The target was 6008_t:CDS:1, from Glomeromycetes.

Target sequence: MTYINEPKGNYYIIADHLRTTIFALADGATFEPKGRGYILRKLVKKATLLSHLLHLNSEHLQKISEKLIEVNASYYQHLKEKEVLIISELKKEIEKNQKFIVRTNQELEKYYTPEIMAEDIFF

Starting minibinder: QKSKSKSSSSSLANDPEVREVVLRLLFLFGDDDDDFDIEKLIKKFSNDPDYLERAKEFLEEYLQ

Predicted complex (target, then binder):
Amino acid sequence: MTYINEPKGNYYIIADHLRTTIFALADGATFEPKGRGYILRKLVKKATLLSHLLHLNSEHLQKISEKLIEVNASYYQHLKEKEVLIISELKKEIEKNQKFIVRTNQELEKYYTPEIMAEDIFF
Amino acid sequence: QKSKSKSSSSSLANDPEVREVVLRLLFLFGDDDDDFDIEKLIKKFSNDPDYLERAKEFLEEYLQ
């Protein structure tokens, strides 16, 4: 049996990283730079990169996160109680990483600027 | 200060595969290394297909 859903596989990875982060935030974790917070930052950074490759924006990731909370809230009602906090913290972290991707892409463009635009003045 | 004539070898390959690997590495790890030399890395991946493949495999594993 072949799984022909390579883009679908990336969606599952994104959802898994977001789910892990959501549960940790509900349990009192923060995006502090050490310990559990460091691990959560890395998970969101990976999810953000994968979402960028799939052309998903922050609104789409927020909807995924809200859906993850809704689906799990029947067993873990405190997710719903903390949803505003979880979504707010997660959105800030995602947007931070989206800005980093944009800056990184801009930096790379400097090495691939078309020579025609740079060479209007020849020799 | 006139134009610094870079030896403008337009020979930095516009290989989308190399560009994508460099983007991912720079985004994921560039904050940890102020000496991250983008041009050198592009050249290395462009000139060493085995090294490029190892980086791709590493990134696929790392992102999971």

All complex structures were predicted, and the effects on binding were computed from them, not measured.

## Mutant 1

The edits were V to E at position 18 in helix 1 and D to E at loop position 32, where neither residue had a steady target contact. The predicted effect was positive, and this mutant became the running best. In a shifted pose, E18 hydrogen-bonded to target Y112, while E32 lay against target F100 and formed a salt bridge with R103. Glutamate's reach may have helped at either site.

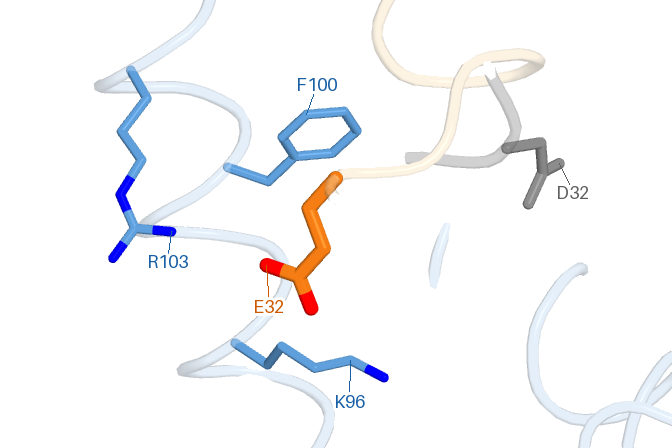
D to E at position 32 near target K96, F100 and R103, with the old side chain in gray (overlaid on the new pose), the new in orange and the target in blue. Dashes in these pictures mark polar contacts in a single prediction; the text follows the consensus of the predictions, so the two can differ.

## Mutant 2

R to F at position 19 in helix 1 replaced an arginine that hydrogen-bonded to target N105 and touched L108 and Y112. E to D at position 32 shortened the partner of target F100 and R103. The predicted effect was negative. F19 kept some packing but could not form those hydrogen bonds, and D32 lost the salt bridge; either loss may have mattered.

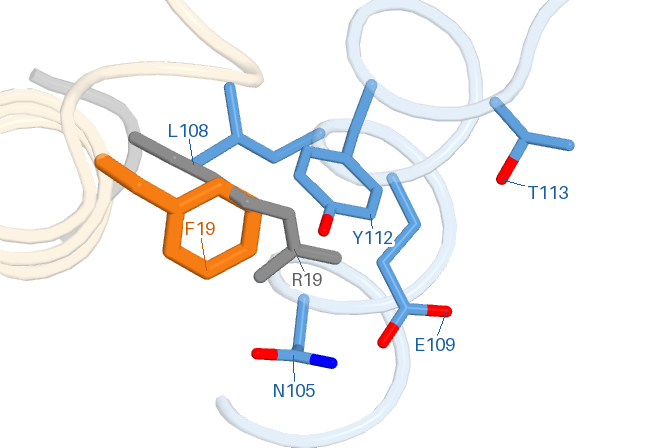
R to F at position 19, with target N105, L108, E109 and Y112.

## Mutant 3

Both edits lay in helix 3: E to I at position 60, which grazed target I4 and N5, and L to F at position 63, which touched target K46, L49 and L50. The predicted effect was neutral. I60 reached target F123 and F63 kept leucine's partners, so the extra hydrophobic surface apparently added little.

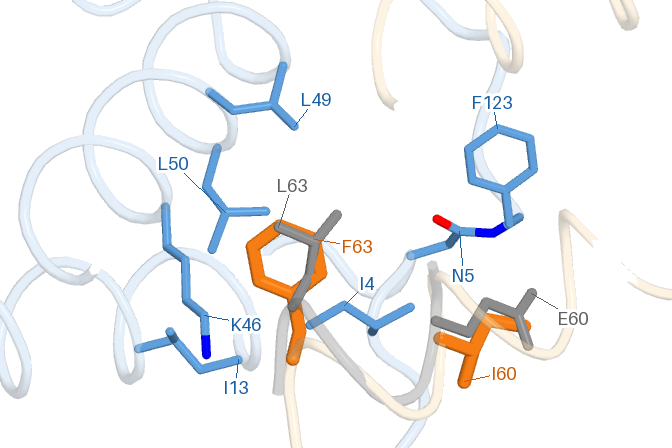
L to F at position 63 and E to I at position 60, with target K46, L49, L50 and F123.

## Mutant 4

Two loop residues changed: N to H at position 14, which hydrogen-bonded to target T113, and D to Y at position 31, which brushed target F100. The predicted effect was strongly negative. The mutant could not be placed reliably on the target, so contacts offered no explanation.

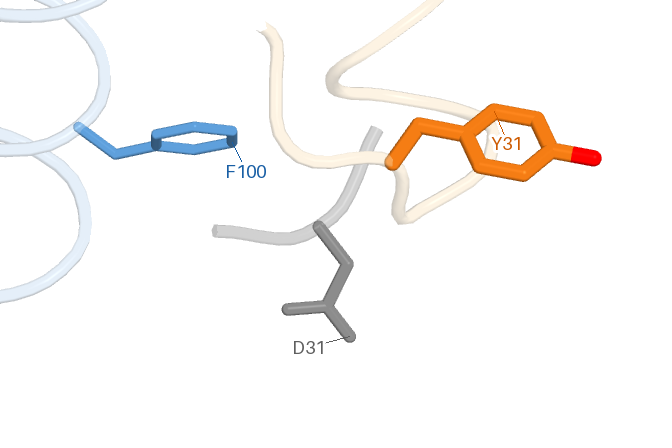
D to Y at position 31 near target F100, overlaid on the earlier pose.

## Mutant 5

A to Y at loop position 13 altered a residue whose backbone bonded to those of target Y111 and T113. E to F at position 32 replaced the partner of target F100 and R103. Together they had a neutral predicted effect. Y13 kept the backbone bonds and F32 only skimmed F100, suggesting that the R103 salt bridge was dispensable.

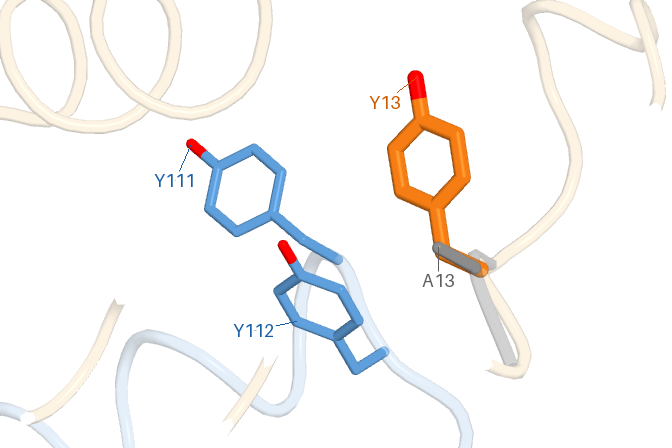
A to Y at position 13, with target Y111 and Y112.

## Mutant 6

R to E at position 24 in helix 1 reversed a charge beside target L49 and L53. I to F at position 38 in helix 2 enlarged a residue touching target E107 and Y111. Here the predicted effect was negative. E24 kept only L49, and F38 left Y111 for F100 and T104. Binder N14 also lost its bond to target T113, so a disturbed grip around Y111 to T113 may have contributed.

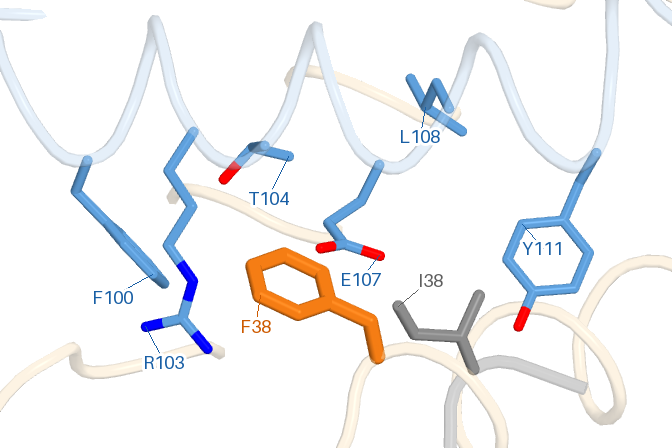
I to F at position 38, with target F100, T104, E107 and Y111.

## Mutant 7

The edits were S to E at loop position 8, which had no lasting target contact, and R to M at position 24, which lay against target L49 and L53. The predicted effect was negligible. E8 stayed unengaged and M24 touched target I4 and L49, suggesting that position 24 did not need a positive charge.

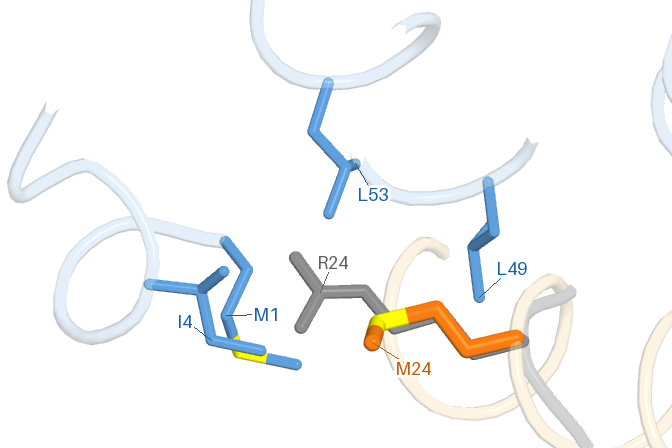
R to M at position 24, with target I4, L49 and L53.

## Mutant 8

S to Y at loop position 11 changed a residue without a steady partner, and Q to F at position 64 changed the final residue, which grazed target I4, I13 and H17. The predicted effect proved negative. Y11 found no partner, while F64 settled against target I4, N10, I13 and L50. That gain may have been outweighed as binder N14 lost target T113 and binder L63 lost target L50.

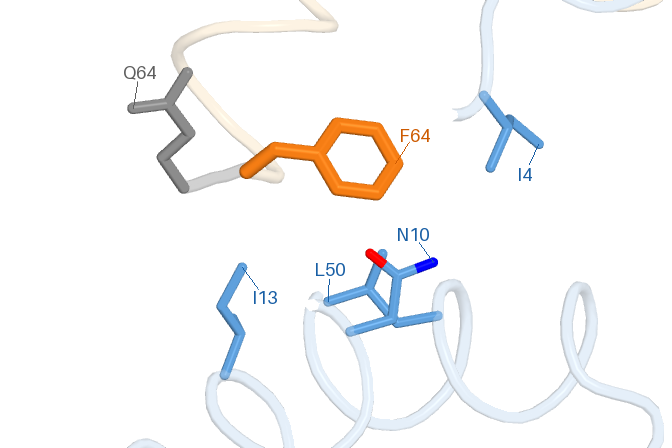
Q to F at position 64, with target I4, N10, I13 and L50.

## Mutant 9

V to L at position 22 in helix 1 enlarged a residue touching target L108. Y to F at position 62 in helix 3 removed a hydroxyl from a residue that lay against target K46 and bonded to it through its backbone. For such conservative edits, the predicted effect was sharply negative. L22 added target Y112, binder L12 lost it, and F62 kept its contacts, which left the size of the drop unexplained.

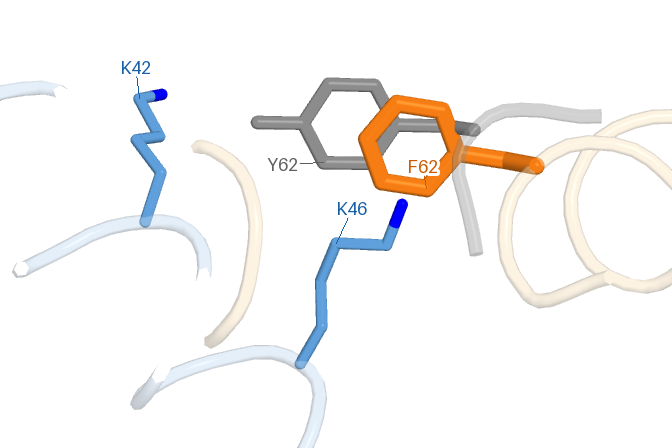
Y to F at position 62, with target K42 and K46.

## Mutant 10

E to M at position 18 replaced the hydrogen-bond partner of target Y112. F to Y at position 27 in helix 1 added a hydroxyl to a ring nestled among target K45, L49, N97, F100 and I101. The predicted effect was strongly negative. Y27 gained hydrogen bonds, including to N97, but M18 disengaged, the pose shifted, and binder A13 lost its backbone pairing with the target. Losing these anchors probably outweighed the gains.

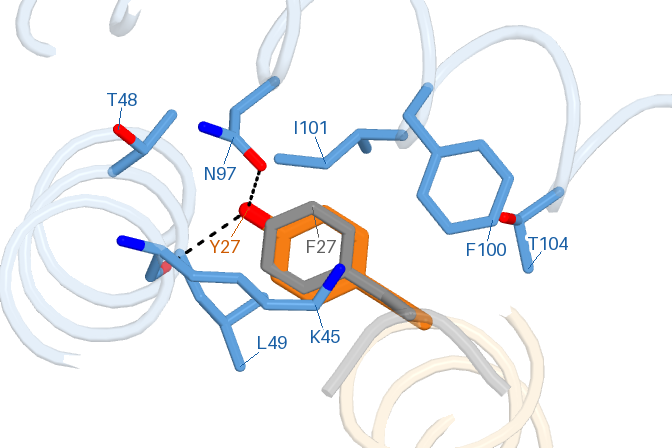
F to Y at position 27, with target K45, L49, N97, F100 and I101.

## Mutant 11

R to I at position 19 removed the arginine bonded to target N105, and E to W at position 39 in helix 2 enlarged a residue touching target Y111. A large negative predicted effect followed, with no dependable pose. As in mutant 2, a nonpolar residue at 19 may have served poorly, though tryptophan's bulk could also have been responsible.

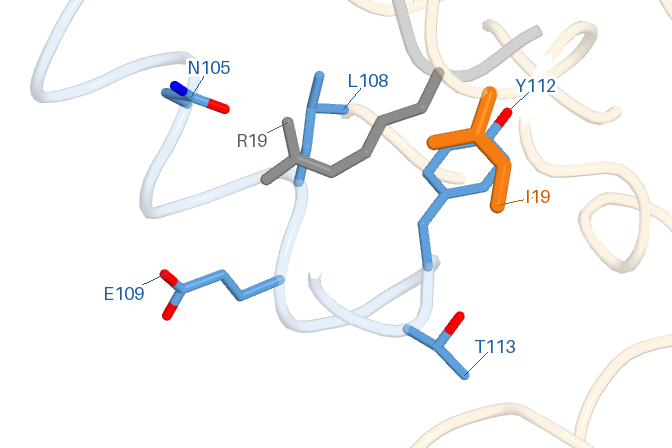
R to I at position 19 near target N105, L108 and Y112, overlaid on the earlier pose.

## Mutant 12

The edits were E to N at position 39, against target Y111, and E to R at position 60, faintly touching target I4 and N5. The predicted effect was about nil. N39 kept Y111 and R60 reached target F123, so neither site seemed to need an acid.

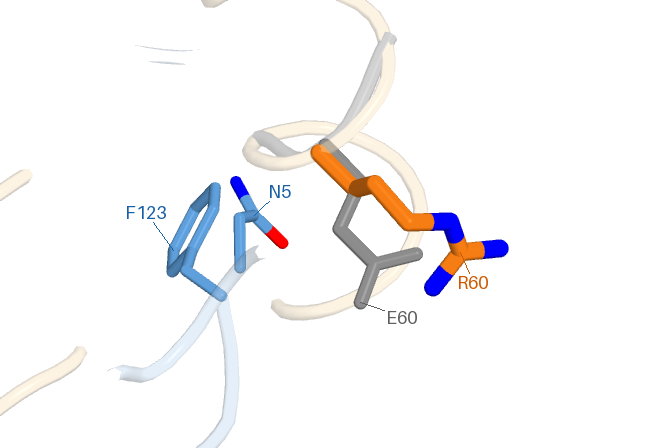
E to R at position 60, with target N5 and F123.

## Mutant 13

L to E at position 26 in helix 1 put an acid where leucine touched target T104. E to P at position 32 replaced the partner of target F100 and R103. The predicted effect was severely negative, and the complex could not be modelled with confidence. E26 may have been repelled by nearby target E107, or proline may have constrained the loop.

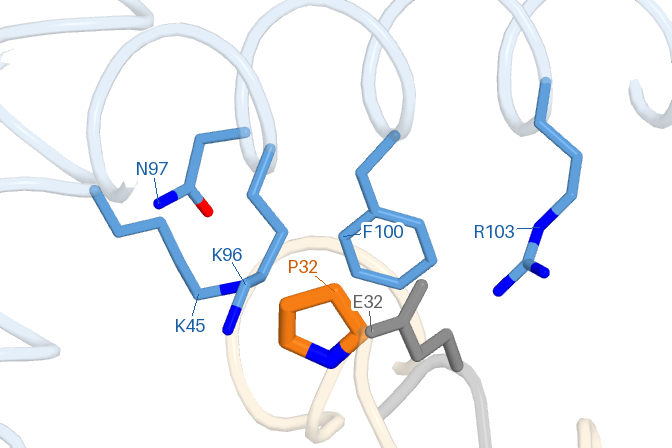
E to P at position 32, with target K96, F100 and R103.

## Mutant 14

A to L at position 13 changed the residue paired with target Y111 and T113, and G to D at loop position 30 changed one whose backbone bonded to target K45. This pair's predicted effect was neutral. L13 kept the pairing, and D30 and other binder acids formed salt bridges with target K45 and K42. Such bridges may gain little when exposed to water.

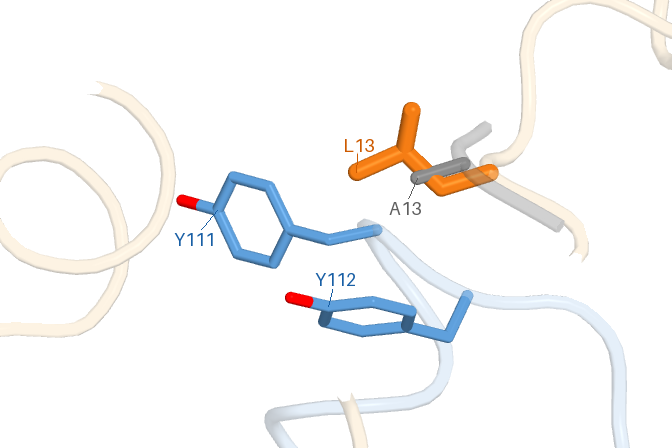
A to L at position 13, with target Y111 and Y112.

## Mutant 15

A to V at position 13 again altered the residue paired with target Y111 and T113. L to F at position 23 in helix 1 enlarged a residue touching target T104, N105 and L108. With a positive predicted effect, this mutant became the running best. V13 kept alanine's contacts, while F23 extended to target L49 and I101. Fuller hydrophobic packing was the likely reason, though neither edit was tested alone.

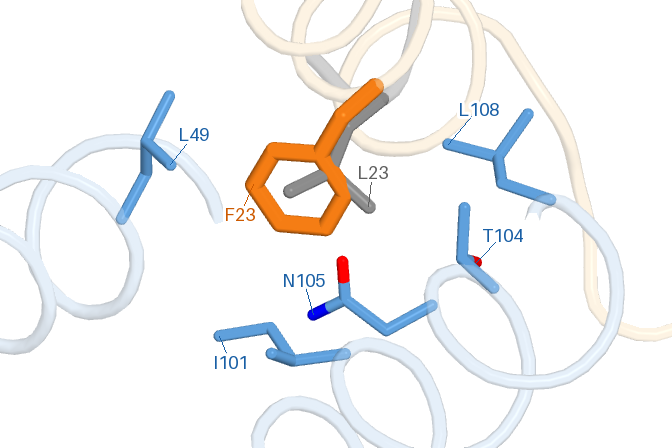
L to F at position 23, with target L49, I101, T104, N105 and L108.

## Mutant 16

Two acids in helix 1 were shortened: E to D at position 18, bonded to target Y112, and E to D at position 20, grazing target L53. The predicted effect came out negative. Neither aspartate held a contact, the pose shifted, and binder L12 left target Y111 to T113. Aspartate was probably too short to reach Y112, and it also favors helices less than glutamate.

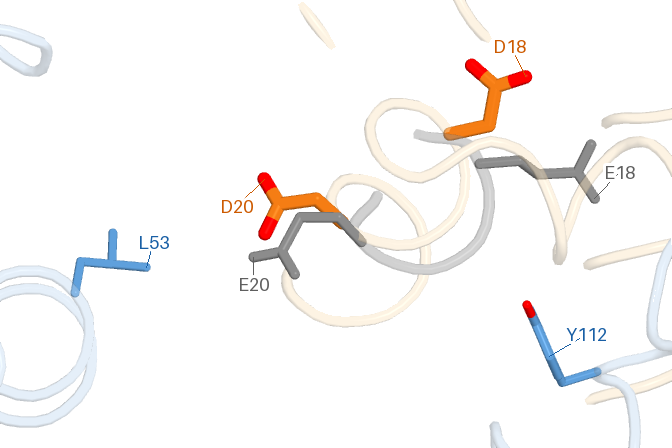
E to D at positions 18 and 20, with target L53 and Y112.

## Mutant 17

L to R at position 26 replaced a residue touching target T104 and L108, and E to K at position 60 replaced one with no steady partner. The predicted effect was positive, and both edits were kept. R26 lay along target F100 and T104 and formed a salt bridge with E107, while K60 touched target F123. Since I60 and R60 had reached F123 without a net gain, R26 was the likelier contributor.

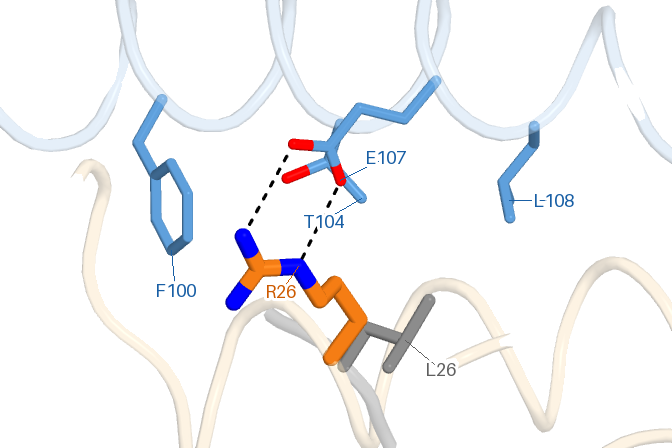
L to R at position 26, with target F100, T104, E107 and L108.

## The final design

Mutant 17 was the best overall, with a confidently modelled interface and a large predicted improvement over the start. It carried the edits of mutants 1, 15 and 17.

Final sequence: QKSKSKSSSSSLVNDPEEREVVFRLRFLFGDEDDDFDIEKLIKKFSNDPDYLERAKEFLKEYLQ

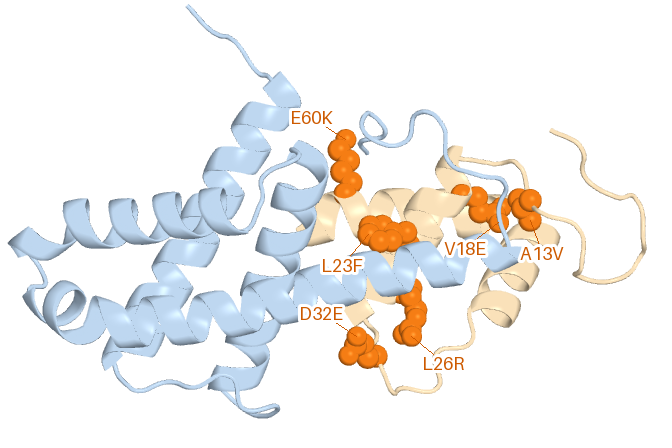
The whole final complex, with the target in pale blue, the binder in pale orange and the changed side chains as orange spheres.

## What the target wanted

The predictions favored an interface built on binder helix 1, with F23 and F27 covering the target's hydrophobic surface around L49, F100, I101 and L108. They also favored long polar side chains around that core: E18 for target Y112, R19 for target N105 and R26 for target E107. Binder residues 12 to 14 held target Y111 to T113, supported by binder I38 and I42. Position 13 bonded through its backbone and accepted varied side chains, while positions 32 and 60 tolerated several substitutions.

The predictions argued against a shorter or nonpolar residue at 18, a nonpolar one at 19, an acid at 26, and edits that loosened the hold on target Y111 to T113. Extra aromatic bulk and salt bridges at the edges brought no reliable predicted gain. Because all edits came in pairs, these preferences for single positions remained inferences.